How does a binder grip a surface that mixes exposed backbone, aromatic rings and charges of both signs? The site considered here, a patch of strands and loops on a SPOR domain-containing protein from Sphingomonadales, presents all three to a nanobody.

The target sequence is: MDITKIEVPRERNEPVSPPPTLAHPARHWVQVATGKDISALAFDWRRIARKADKLLDGKGPFTTPWVEANRLLAGPYDTASAARLVVNQLKENGIDSFTFTSDAGQEIAPLD

The starting nanobody is: EVQLVESGGGLVQAGGSLRLSCVASGIDVDTSNMAWYRQPPGNERDWVATIFGMFINYADSVKGRFTVSRDNAKNTLYLQMNSLEPEDTATYYCWDDRNQIWGQGTLVTVSS

In silico complex, binder last:
Amino acid sequence: MDITKIEVPRERNEPVSPPPTLAHPARHWVQVATGKDISALAFDWRRIARKADKLLDGKGPFTTPWVEANRLLAGPYDTASAARLVVNQLKENGIDSFTFTSDAGQEIAPLD
Amino acid sequence: EVQLVESGGGLVQAGGSLRLSCVASGIDVDTSNMAWYRQPPGNERDWVATIFGMFINYADSVKGRFTVSRDNAKNTLYLQMNSLEPEDTATYYCWDDRNQIWGQGTLVTVSS
Repeated sequence: MDITKIEVPRERNEPVSPPPTLAHPARHWVQVATGKDISALAFDWRRIARKADKLLDGKGPFTTPWVEANRLLAGPYDTASAARLVVNQLKENGIDSFTFTSDAGQEIAPLD
Repeated sequence: EVQLVESGGGLVQAGGSLRLSCVASGIDVDTSNMAWYRQPPGNERDWVATIFGMFINYADSVKGRFTVSRDNAKNTLYLQMNSLEPEDTATYYCWDDRNQIWGQGTLVTVSS
């Protein structure tokens, strides 16, 4: 049984410009917070990124819904191992986090 | 191996209180993204609350009545349920989001 992670590129030949496409294909992320309030997550990101001492530079913030709340994510990272390394590095800076892998096509939005 | 074992369910009168426990092994509840869900008889499983580090969120239906907490020395997650109503009758489950593991559940019955 093949259990590979498969990314399906777009194969359609479309003559009309679509609306803005997904900016972030499904990949590996690091979750650093949760919350219902997007504005509060923006403040959480600034605090966490400052504490992270550049570990998260150019890596976010992103959000995706989860239950009645949102995940606050850093990424994307190319491999699960790359995301796990960041989790370990953040822990050394006193920041708890864990790896999160999105499904192909799962909507993950920049938070700005 | 990750295991989650819920306990503390039982029969309680409306207006009463009950505390559920979820004893975890194979993960550290202090740094894990965890949740409580419940499944009313004959219905789908509903989200109740999440906890990730210091980030705690509740479903609107339980906010102000239920409280999540943890005891890191016992690696245990708690759900304190106050002002119970018959609509709170359900099997309650602990969830570890990273590993996508459920506990076996504990039944809470609230009599009118």

All structures and binding outcomes here are computed predictions, not measurements. Numbering runs sequentially along each chain, without an antibody scheme, and every replacement is in the binder.

Initially, binder F52 lies against target Q31 to A33 and D96 to F98. Binder N33, T50 and D97 gather around target W66, while binder D60 and D97 form salt bridges with target K36 and R71, respectively. This is the first working design, and a variant succeeds it only by ranking higher.

With T50P+F55Y, the binder is predicted to hold the target far less avidly. Binder T50 normally rests on target W66, and binder F55 on target A33 and D44, but the variant cannot be docked reliably. Proline may distort the binder's strand, although the tyrosine could also contribute.

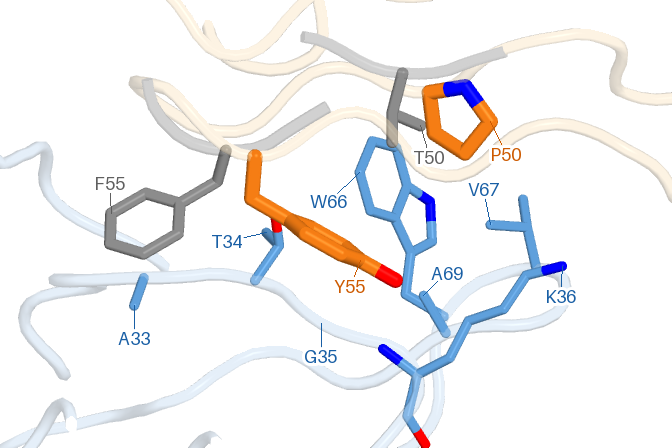
F55Y+T50P overlaid on the earlier pose near target A33, T34 and W66, with old side chains gray, new ones orange and target residues blue. Only one of the repeated predictions is pictured each time, with dashes for its possible hydrogen bonds; only those that persist from model to model count as bonds in the text.

In the F55S+R98W variant, modelled binding is much weaker than in the working design, and no dependable complex emerges. Serine removes the ring that covers target A33, while tryptophan replaces an arginine lying against target F98. Any relief of repulsion from nearby target R84 apparently fails to compensate.

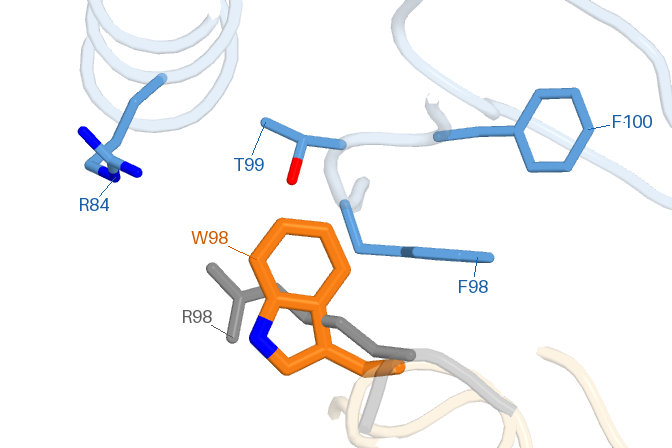
R98W overlaid on the earlier pose near target R84, F98 and F100.

From what the model says, D30S+G53K likely enhances binding. Neither original residue has a steady target contact, nor does the new serine. Binder K53, however, lies against target D96 and hydrogen-bonds to the backbone of target V32 and D96. Lysine's long reach and ammonium tip suit exposed carbonyls, making it the likelier contributor, though it is not tested alone. Nearby, binder F52 trades target S97 for T34, and binder N57 gains target A69. Both replacements enter the working design.

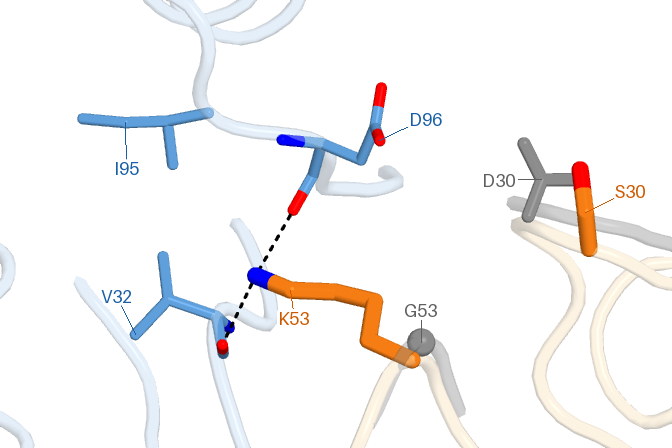
G53K+D30S with target V32, I95 and D96.

As for N33R+T50V, predicted binding suffers badly, leaving the binder's placement uncertain. Both original residues touch target W66, and the asparagine also meets target F98. Arginine may be too long for this space, while valine keeps threonine's shape but loses its hydroxyl.

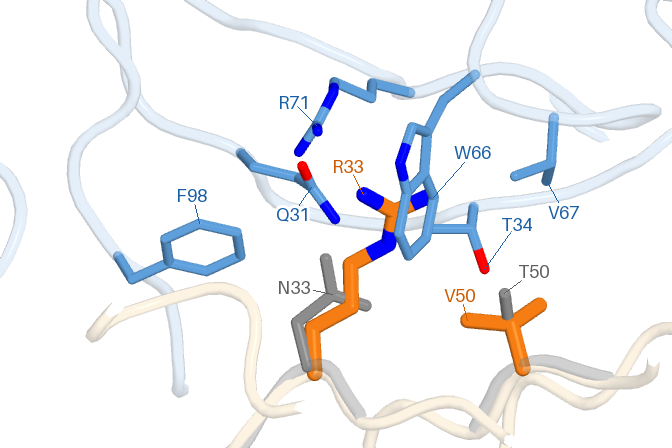
N33R+T50V overlaid on the earlier pose near target W66, R71 and F98.

With F52N+Y58F, the binder may well bind far less avidly, and the model finds no convincing fit. Binder Y58 hydrogen-bonds to target K36 through its backbone, which phenylalanine retains. Suspicion therefore falls on binder position 52, where a small amide can hardly reproduce the ring's spread over target Q31 to T34 and F98.

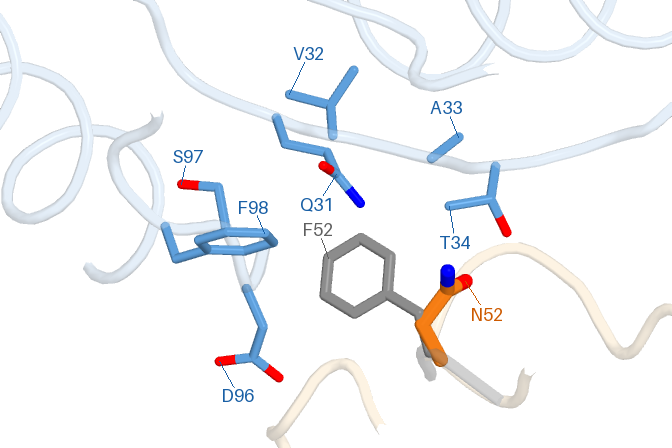
F52N overlaid on the earlier pose near target Q31 to T34 and F98.

In the F55D+Y58Q variant, the computed association is far weaker. Binder Q58 keeps the backbone bond to target K36, and binder D55 gains a hydrogen bond to the backbone of target T34. Yet the aspartate gives up packing against target A33 and brings a negative charge close to target D44, a plausible penalty. Binder N57 also loses its hydrogen bond to target T34 and its contact with target A69.

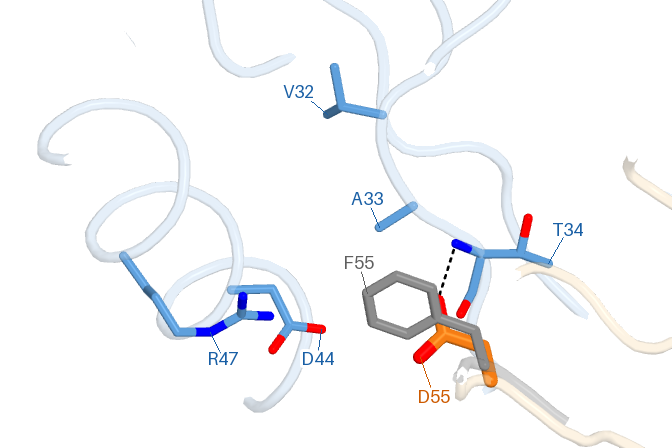
F55D with target A33, T34, D44 and R47.

According to the model, F55P+A59Y likely diminishes binding sharply. Proline removes the ring beside target A33, T34 and D44, while tyrosine adds bulk where alanine only grazes target K36 and E68. Without a trustworthy structure, lost packing, backbone strain and crowding all remain possible.

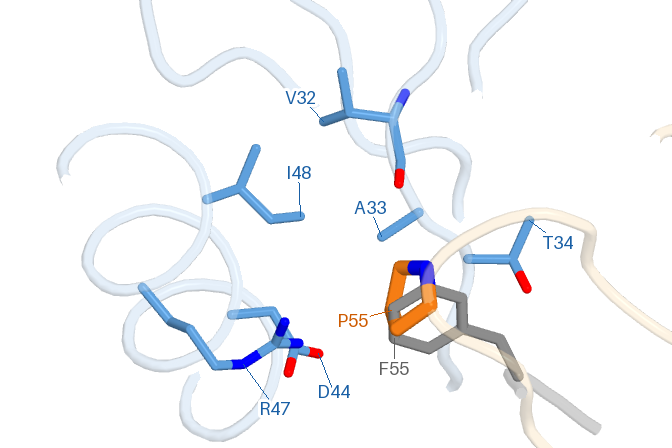
F55P overlaid on the earlier pose near target A33, T34 and D44.

For N33F+D97R, expected binding falls steeply, and no clear docking arrangement results. The charge reversal replaces the salt-bridge partner of target R71 with another arginine, which probably repels it. Phenylalanine may additionally crowd target W66 and F98.

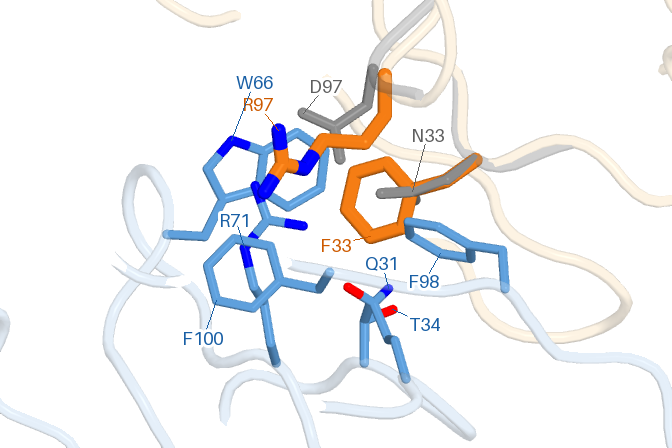
D97R+N33F overlaid on the earlier pose near target W66, R71 and F98.

With F55N+W95K, the predicted grip is much looser and its geometry unresolved. Asparagine offers target A33 less nonpolar surface than phenylalanine does. Binder W95 only brushes target W66, so any cost of the lysine may arise within the nanobody's own fold.

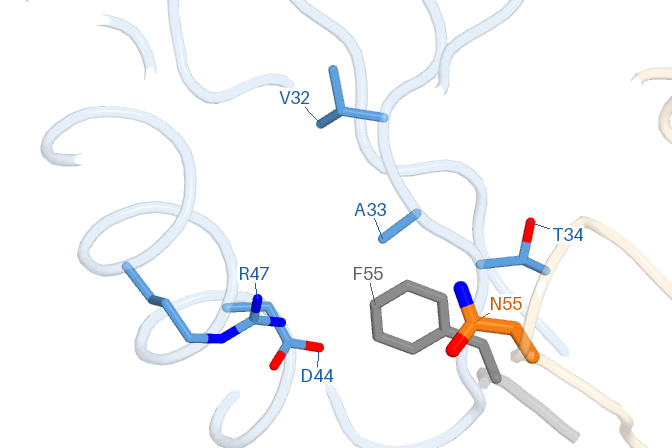
F55N with target A33, T34 and D44.

In the F52W+K53R variant, modelled binding is far weaker, with no reliable orientation. Both replacements preserve chemical class but alter shape. The larger indole may not fit between target A33 and F98, or the flat guanidinium may miss lysine's bonds to the backbone of target V32 and D96.

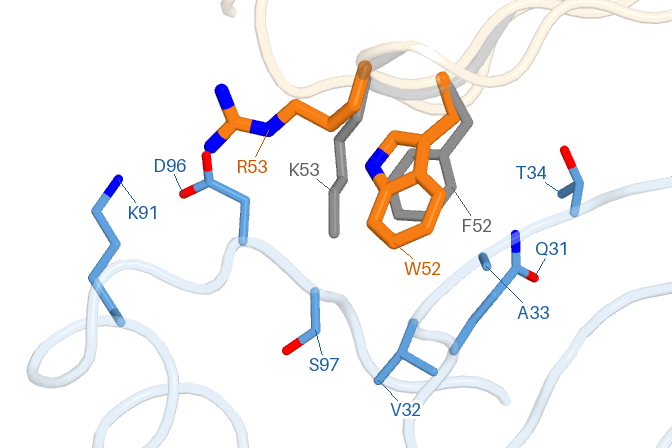
F52W+K53R overlaid on the earlier pose near target V32, A33 and D96.

The model indicates that F55T+N57L likely strengthens binding. Binder N57 hydrogen-bonds to target T34 and the K36 backbone, whereas leucine instead lies along target T34, G35 and K36. Binder T55 only skims target T34, giving up the ring's broader contact. Elsewhere, binder N33 gains a hydrogen bond to target T34, while binder T31, F52 and D97 lose packing against target D96, T34 and W66, respectively. Leucine's nonpolar fit and a resettled interface may outweigh these losses, but the credit belongs to the pair. Both join the working design.

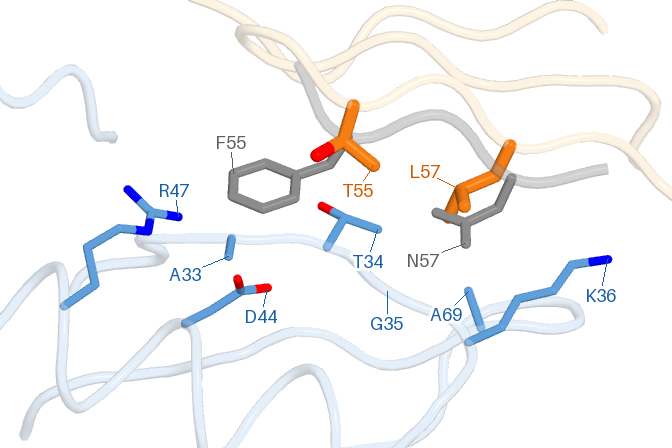
N57L+F55T with target T34, G35, K36 and D44.

In the case of N33F+Y58F, computed binding suffers greatly, and the complex is poorly defined. Phenylalanine at binder position 33 cannot make asparagine's side-chain hydrogen bond to target T34. That seems the likelier cause, although the hydroxyl of binder Y58 is never removed alone.

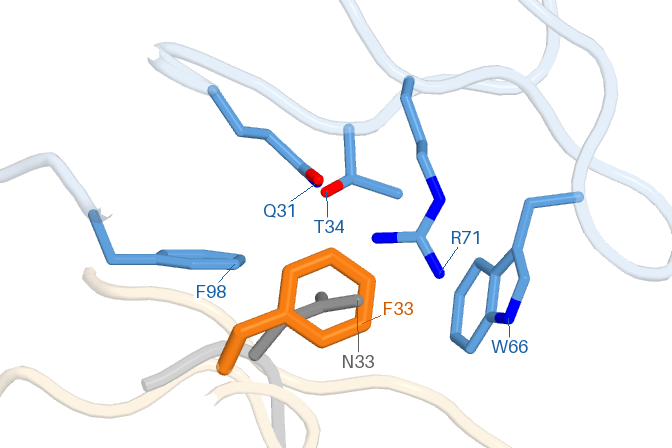
N33F overlaid on the earlier pose near target T34, W66 and F98.

With A35W+F52I, the binder is expected to attach far less tightly, and no credible placement appears. Binder A35 sits just within reach of target W66, so tryptophan may overfill the gap. Branched isoleucine, meanwhile, lacks the flat face that phenylalanine offers target A33 and F98.

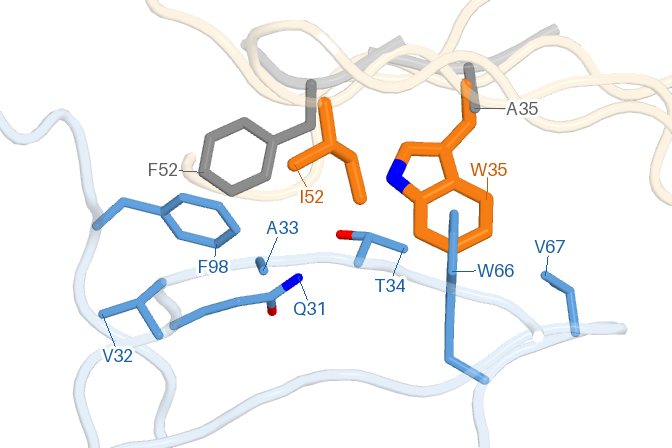
F52I+A35W overlaid on the earlier pose near target A33, W66 and F98.

In the T55F+D97E variant, predicted affinity is far below that of the working design, and the new contacts are uncertain. Glutamate keeps the charge but may overshoot the bridge to target R71. Phenylalanine fits binder position 55 in earlier designs, though it might suit the new neighbor, binder L57, less well.

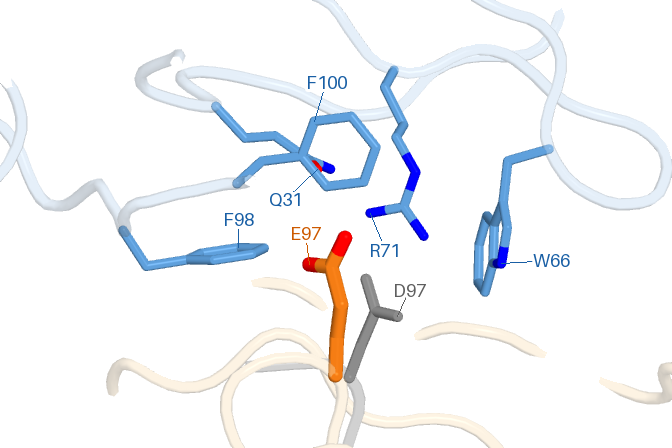
D97E overlaid on the earlier pose near target W66, R71 and F98.

By the model's account, T55I+N99D likely reduces binding severely, leaving no well-defined complex. Binder T55 scarcely meets target T34, and binder N99 has no consistent target partner, so the contacts do not explain this result.

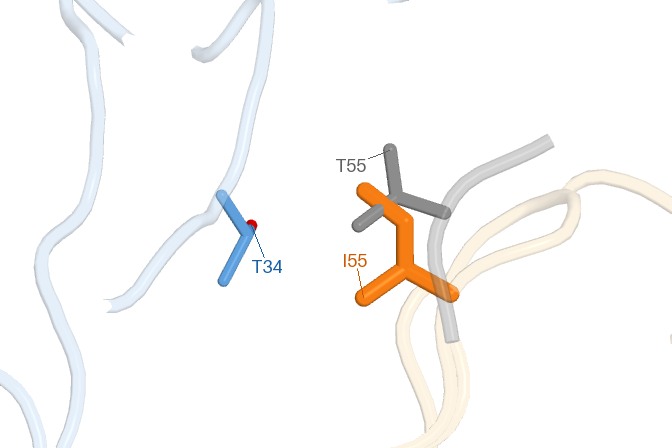
T55I with target T34.

On the matter of K53S+D97L, predicted binding drops heavily, and the binding geometry is unsettled. Serine is probably too short to reach the backbone of target V32 and D96, and leucine cannot form a salt bridge with target R71. Either loss could be responsible.

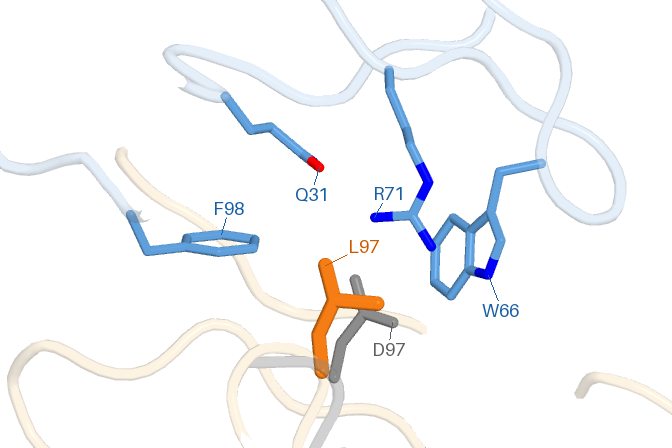
D97L overlaid on the earlier pose near target W66, R71 and F98.

The best design overall carries D30S+G53K+F55T+N57L. It ranks far above the start in predicted binding, and its interface is modelled with confidence.

Its sequence is: EVQLVESGGGLVQAGGSLRLSCVASGIDVSTSNMAWYRQPPGNERDWVATIFKMTILYADSVKGRFTVSRDNAKNTLYLQMNSLEPEDTATYYCWDDRNQIWGQGTLVTVSS

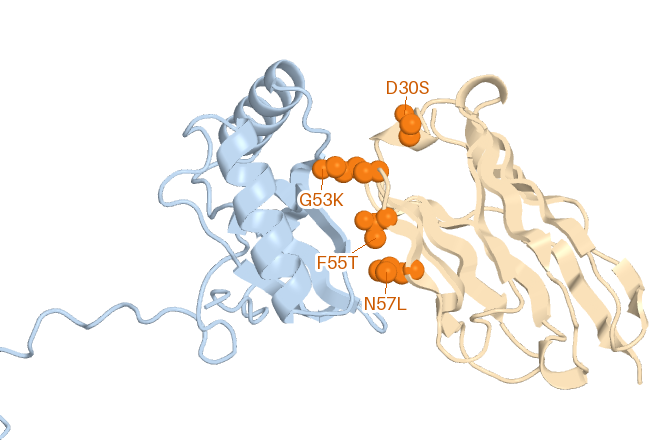
The whole final complex, with the target pale blue, the binder pale orange and side chains that differ from the start as orange spheres.

For this target, the predictions favor close packing surrounded by polar groups of suitable reach. The packing comes from binder F52 on target A33 and F98, binder L57 along target T34 to K36, binder T50 on target W66, binder W47 on target V67 and E68, and binder R98 on target F98. For polar contacts, they favor a compact amide at binder position 33 for target T34, lysine at 53 for the target's backbone, and aspartates at 60 and 97 for target K36 and R71. The backbone of binder Y58 also holds target K36, and threonine suits binder position 55 when paired with L57.

Because replacements come in pairs, the cautions are inferences. The predictions disfavor bulk at binder positions 33 and 35, proline at 50 or 55, negative charge beside target D44, and substitutes for binder F52, K53 or D97, even chemically similar ones.